Side-chain replacements in a minibinder against a tail completion protein

The target is a tail completion protein with the sequence: MASLYDELKDRVRLAARTLALPLGWEGEPFVPPHASHLRARIVLEGQRAATLGANGLTKLDGHIEIRIVVKAGEDSLASTLAGQVARYFPRGDDIRFDSGVATITTPRKSAPSCDGKCTEAVVNVGFYAFQA

The starting minibinder has the sequence: HPSTPAEQAEYDYLLRRLAASQYRRSEIKDGIRRVYARDGGRSPASRRRLADLRRQLAEVRRKIRETERQIAEYD

Every structure and binding outcome described here comes from computational prediction, not measurement.

The first trial makes the replacement R17M in the binder, and predicted affinity is essentially unchanged. Arg17, in helix 1, forms a salt bridge with target Asp94, whereas methionine simply rests against it. Binder Lys63 also loses its hydrogen bond to the backbone of target Gly92, so neither polar contact seems essential. The starting design remains the running best, the base for each trial until a variant improves on it.

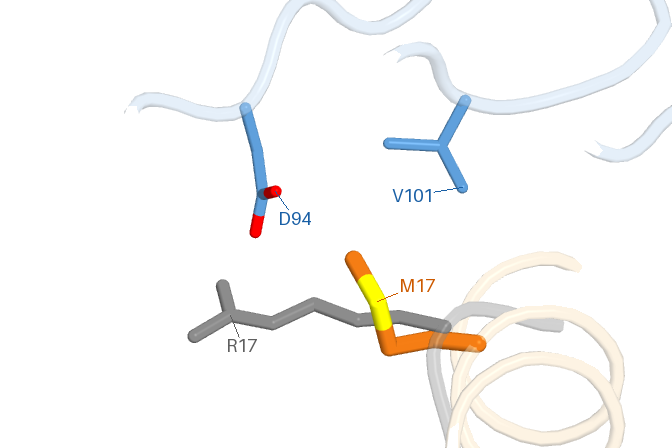
R17M beside target Asp94 and Val101, with the old side chain gray, the new one orange and target residues blue. Each close-up shows one of several predicted models, with close polar atoms joined by dashes; the description keeps to bonds found in a majority of the models.

The pair R16N and R55D is predicted to be tolerated. In helix 1, Asn16 only grazes the target around Ser99 and Gly100, much as arginine does. In helix 2, Asp55 removes a positive charge beside target Arg91 but hardly reaches that residue, against which binder Gln56 now settles. Binder Glu27 loses its salt bridge to target Arg48. With no net gain, neither replacement is kept.

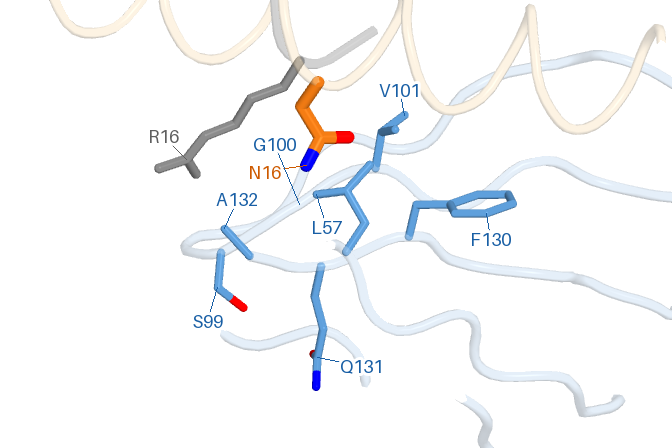
R16N near target Leu57, Ser99, Gly100 and Phe130.

With Y23Q and R24I, both in helix 1, predicted affinity falls sharply. In the running best, Tyr23 hydrogen-bonds to target Arg48 and lies against target Ala50 and Phe130, while Arg24 touches target Tyr128 and sits near the like charge of target Lys59. The variant cannot be placed reliably on the target. Lost aromatic packing may outweigh any relief of repulsion, although this trial does not separate the two replacements.

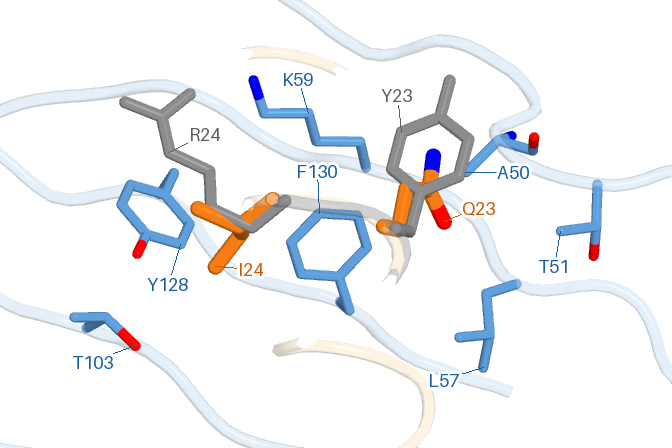
Y23Q and R24I laid onto the earlier pose, with target Ala50, Lys59, Tyr128 and Phe130.

D75Q leaves predicted affinity about where it was. Neither aspartate nor glutamine makes a lasting target contact from the binder's C-terminus, and Asp75 stays.

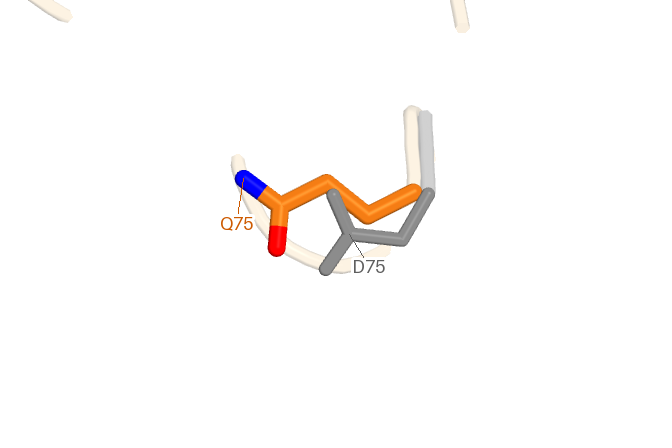
D75Q, with no target residue close enough to draw.

Y23I is predicted to be severely damaging. No dependable binding arrangement emerges, and this time Tyr23 alone has changed. Isoleucine is hydrophobic, but it has neither the flat ring that meets target Phe130 nor a hydroxyl for hydrogen bonding. The position apparently needs more than a nonpolar side chain.

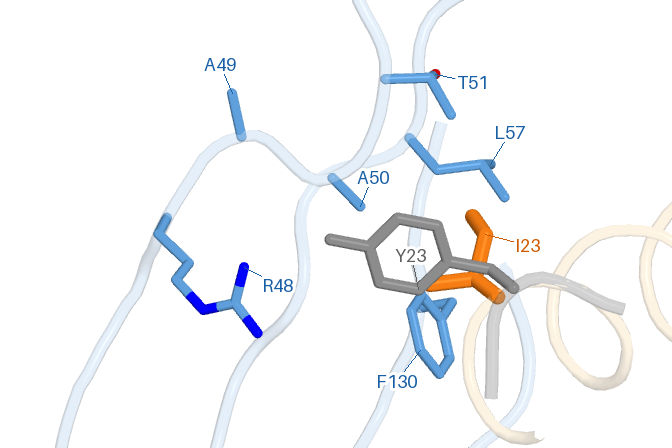
Y23I laid onto the earlier pose, near target Arg48, Ala50 and Phe130.

The helix 2 replacement K63H is predicted to destabilize the complex. Lys63 forms a salt bridge with target Asp94 and a hydrogen bond to the backbone of target Gly92, while the variant's placement is uncertain. Histidine is shorter and mostly uncharged at neutral pH. Since the hydrogen bond disappears harmlessly with R17M, the salt bridge is the likelier reason to retain lysine.

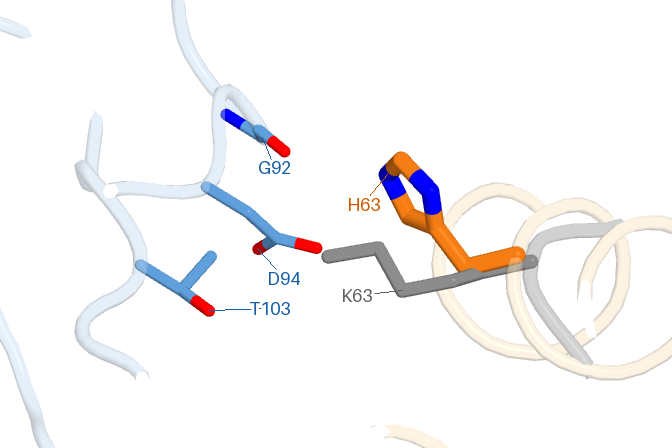
K63H laid onto the earlier pose, near target Gly92, Asp94 and Thr103.

When R16I and R61E are made together, predicted affinity rises greatly. Where Arg16 only skims the target, Ile16 packs against target Gly100. Glycine has no side chain, so it can leave a patch of backbone open to a compact hydrophobic group. Position 61, in helix 2, has no persistent target contact as either residue. The contacts therefore point to Ile16, though neither replacement is tested alone. Both enter the new running best.

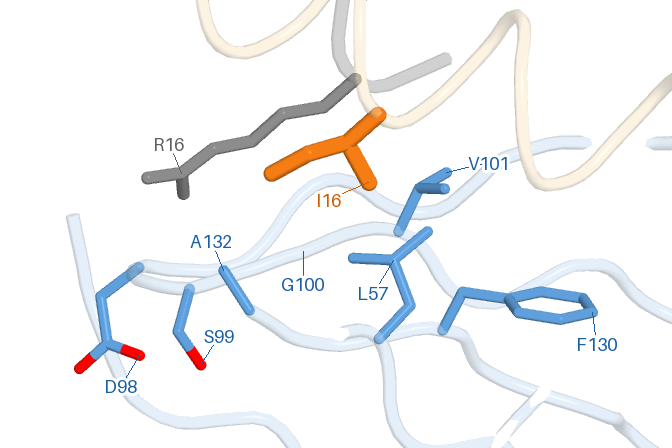
R16I among target Leu57, Gly100, Val101 and Phe130.

Combining Y13E with Q56D is predicted to be highly damaging. Tyr13, in helix 1, lies against target Arg96 and Val101, and Gln56, in helix 2, against target Arg91. Acids near these arginines might look attractive, yet the variant has no well-defined bound position. Charge probably cannot substitute for the lost packing, but either replacement could be responsible.

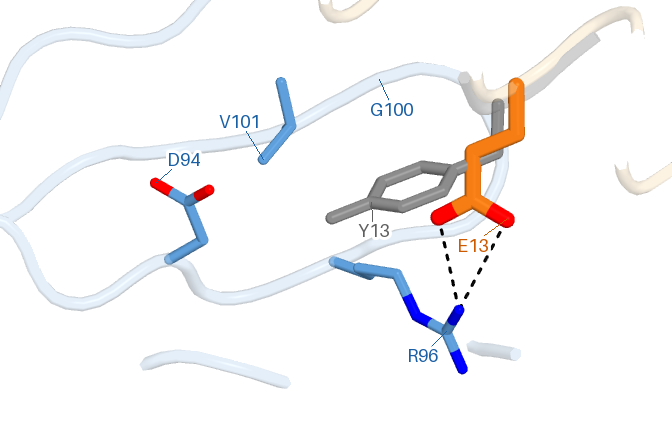
Y13E near target Asp94, Arg96 and Val101.

Predicted affinity falls steeply with S26E and K63E, and the binder's placement becomes unreliable. Ser26, in helix 1, has no regular target contact to lose. K63E, however, reverses the charge that pairs with target Asp94. Repulsion between the two acids is a plausible cause, consistent with the histidine result, though a contribution from Glu26 cannot be excluded.

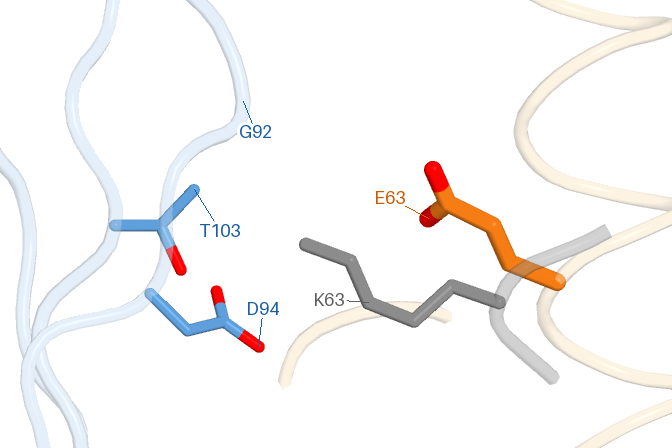
K63E beside target Gly92, Asp94 and Thr103.

Y13F together with E59G is predicted to be tolerated. Phe13 preserves the packing against target Arg96 and Val101, suggesting that the ring matters more than the hydroxyl. In helix 2, Gly59 gives up the salt bridge from Glu59 to target Arg91 at no evident cost. The running best is unchanged.

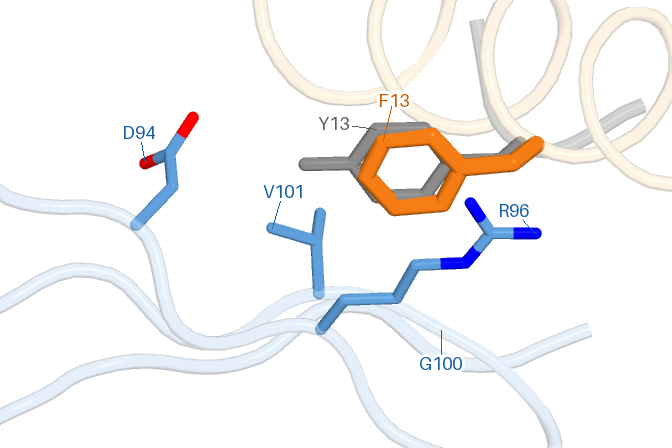
Y13F with target Arg96, Gly100 and Val101.

A20I is predicted to destabilize the complex severely. Ala20, in helix 1, sits against target Phe130. Isoleucine reaches target Val101 as well, but the binder shifts. Its residues 16, 19 and 23 gain packing contacts, while Ala9 loses a backbone hydrogen bond and Glu10 a salt bridge, both with target Arg96, and Tyr23 leaves target Ala50. The larger side chain seems to act as a wedge where only a small one fits.

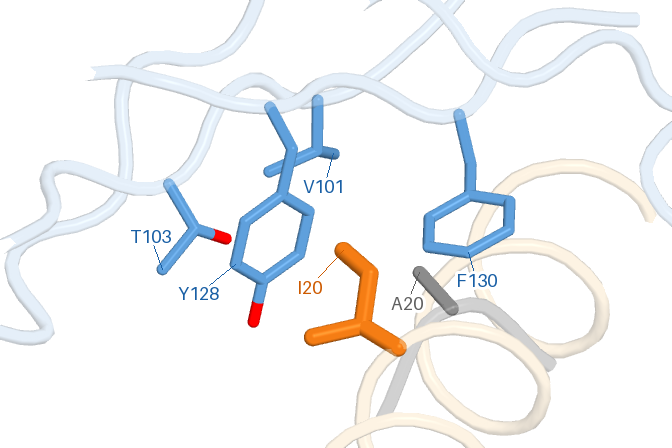
A20I among target Val101, Thr103, Tyr128 and Phe130.

With A20V and E59Q, predicted affinity falls far below that of the running best. The variant yields no trustworthy model of its contacts. Because the bridge from Glu59 to target Arg91 already appears dispensable, suspicion rests on valine, which branches close to the backbone like isoleucine and may crowd target Phe130.

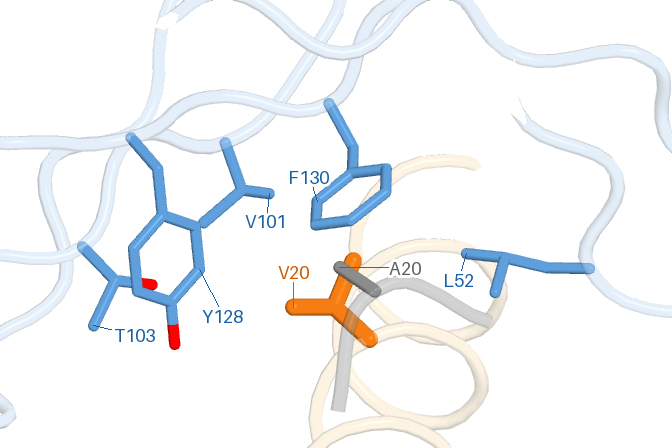
A20V near target Val101, Tyr128 and Phe130.

E68R is predicted to be neutral and is not kept. This helix 2 position engages the target with neither side chain, which may explain why even a charge reversal makes little difference.

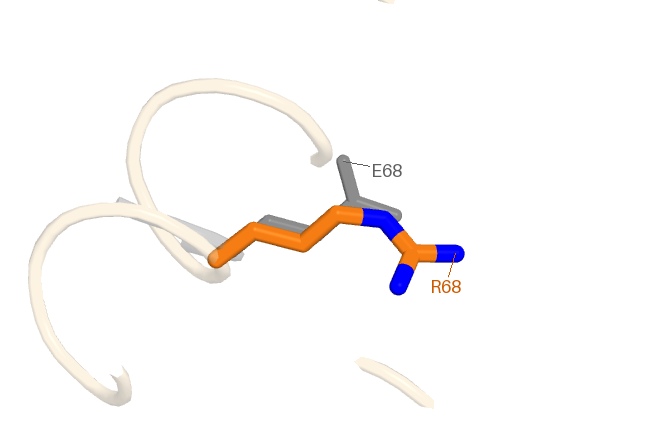
E68R, with no target residue within drawing distance.

The helix 1 pair I16N and E27D is predicted to be very damaging. In the running best, Ile16 covers target Gly100 and Glu27 forms a salt bridge with target Lys59; the variant's contacts cannot be assigned with confidence. Asparagine puts a polar amide in place of a hydrophobic surface, and aspartate shortens the acid's reach by one carbon. Either could contribute.

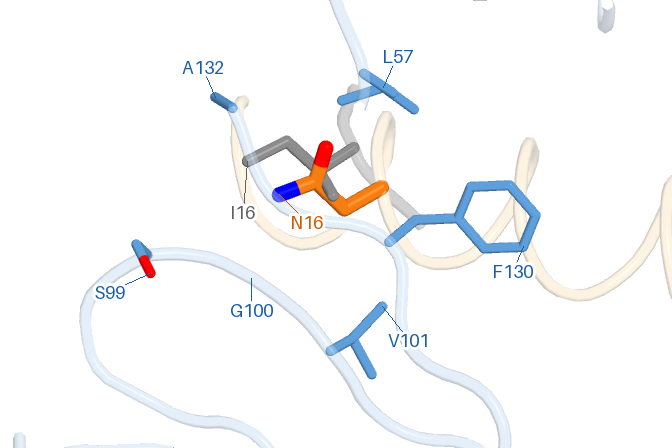
I16N near target Leu57, Gly100, Val101 and Phe130.

Predicted affinity holds steady with R42L and E59A. Binder position 42 lies in a loop and makes no sustained target contact before or after. Ala59 drops the salt bridge to target Arg91, further evidence that this pairing adds little. Neither replacement is carried forward.

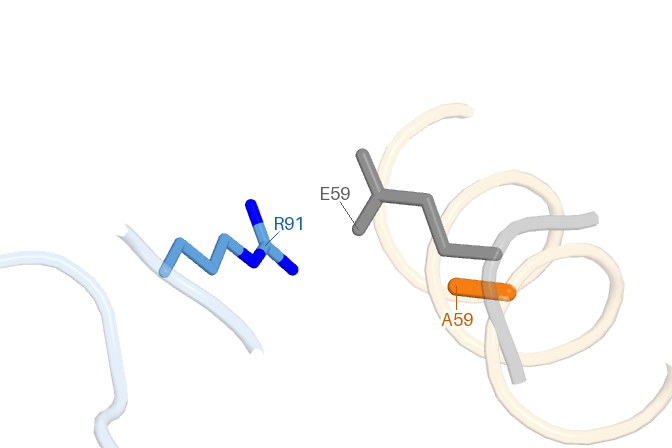
E59A beside target Arg91.

Y74F is predicted to be tolerated, without improving on the running best. It removes a hydroxyl at the end of helix 2, where neither ring has a stable contact with the target.

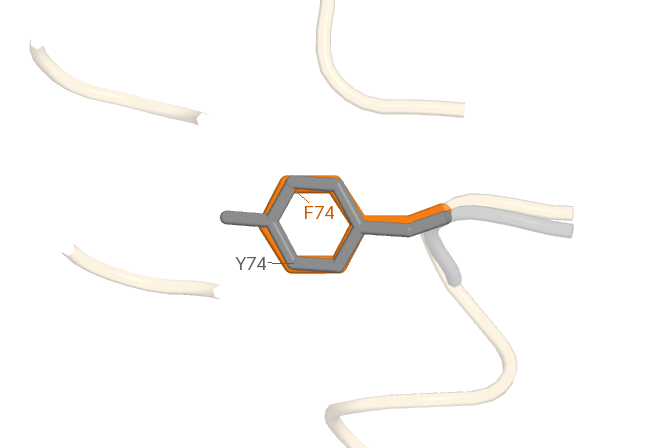
Y74F, with no target residue near enough to show.

I16M combined with E27D is predicted to destabilize the complex greatly. Met16 still meets target Gly100 and adds target Leu57 and Ser99, but Asp27 loses the bridge to target Lys59, and binder Tyr23 parts from target Ala50. E27D is common to this trial and the I16N trial, which makes it a suspect. Both also remove Ile16, however, and flexible methionine may be a poor substitute despite its contacts.

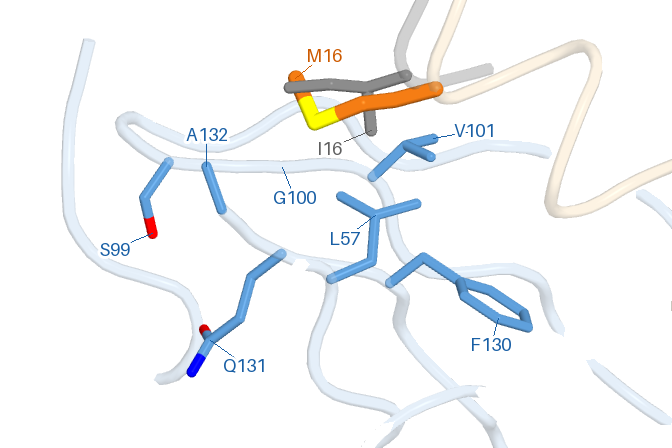
I16M among target Leu57, Ser99, Gly100 and Phe130.

A19V is predicted to be advantageous, and the variant becomes the running best. Ala19, in helix 1, scarcely reaches target Leu57, whereas valine packs against both Leu57 and Phe130. Binder Ile16 gains contacts with target Val101 and Phe130, and Tyr23 gains a hydrogen bond to target Lys59. In exchange, binder Tyr23, Arg24 and Glu27 lose their respective contacts with target Ala50, Tyr128 and Lys59. A better-filled hydrophobic cluster apparently outweighs these losses, including the Glu27 salt bridge.

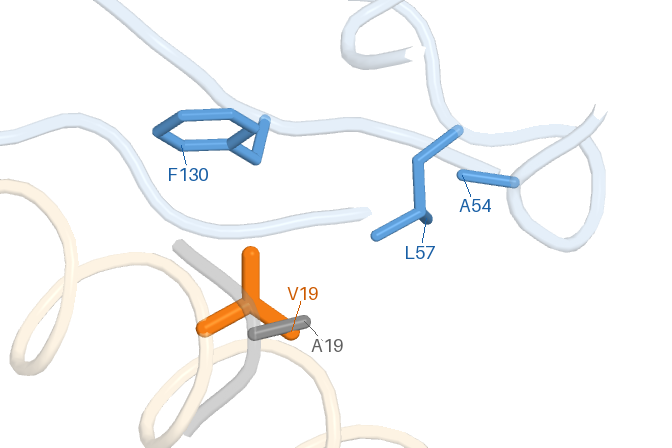
A19V near target Ala54, Leu57 and Phe130.

The best design overall carries R16I, A19V and R61E, and its predicted affinity is far above that of the start. Its sequence is: HPSTPAEQAEYDYLLIRLVASQYRRSEIKDGIRRVYARDGGRSPASRRRLADLRRQLAEVERKIRETERQIAEYD

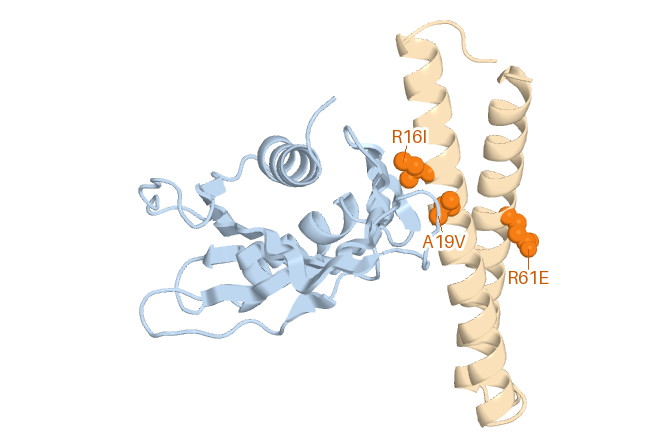
The final complex, with the target pale blue, the binder pale orange and side chains that differ from the start as orange spheres.

Against this target, the predictions favor a helix whose hydrophobic face covers target Leu57, Gly100, Val101 and Phe130. On the binder, that means branched nonpolar residues at positions 16 and 19, here isoleucine and valine, beside a small alanine at 20. Aromatic rings flank this cluster: tyrosine or phenylalanine at 13 against target Arg96 and Val101, and tyrosine at 23 against target Lys59, Tyr128 and Phe130.

Among the polar contacts, binder Lys63 opposite target Asp94 has the strongest support. The final model also pairs binder Glu10 with target Arg96, and binder Asp52 and Gln56 with target Arg91, though no trial isolates their value. The salt bridges from binder positions 17 and 59 appear optional. The predictions favor avoiding extra bulk at 20, loss of the tyrosine at 23 and loss of the positive charge at 63. On the less certain evidence of paired replacements, they also discourage acids at 13 and 56, and giving up Ile16 while shortening Glu27.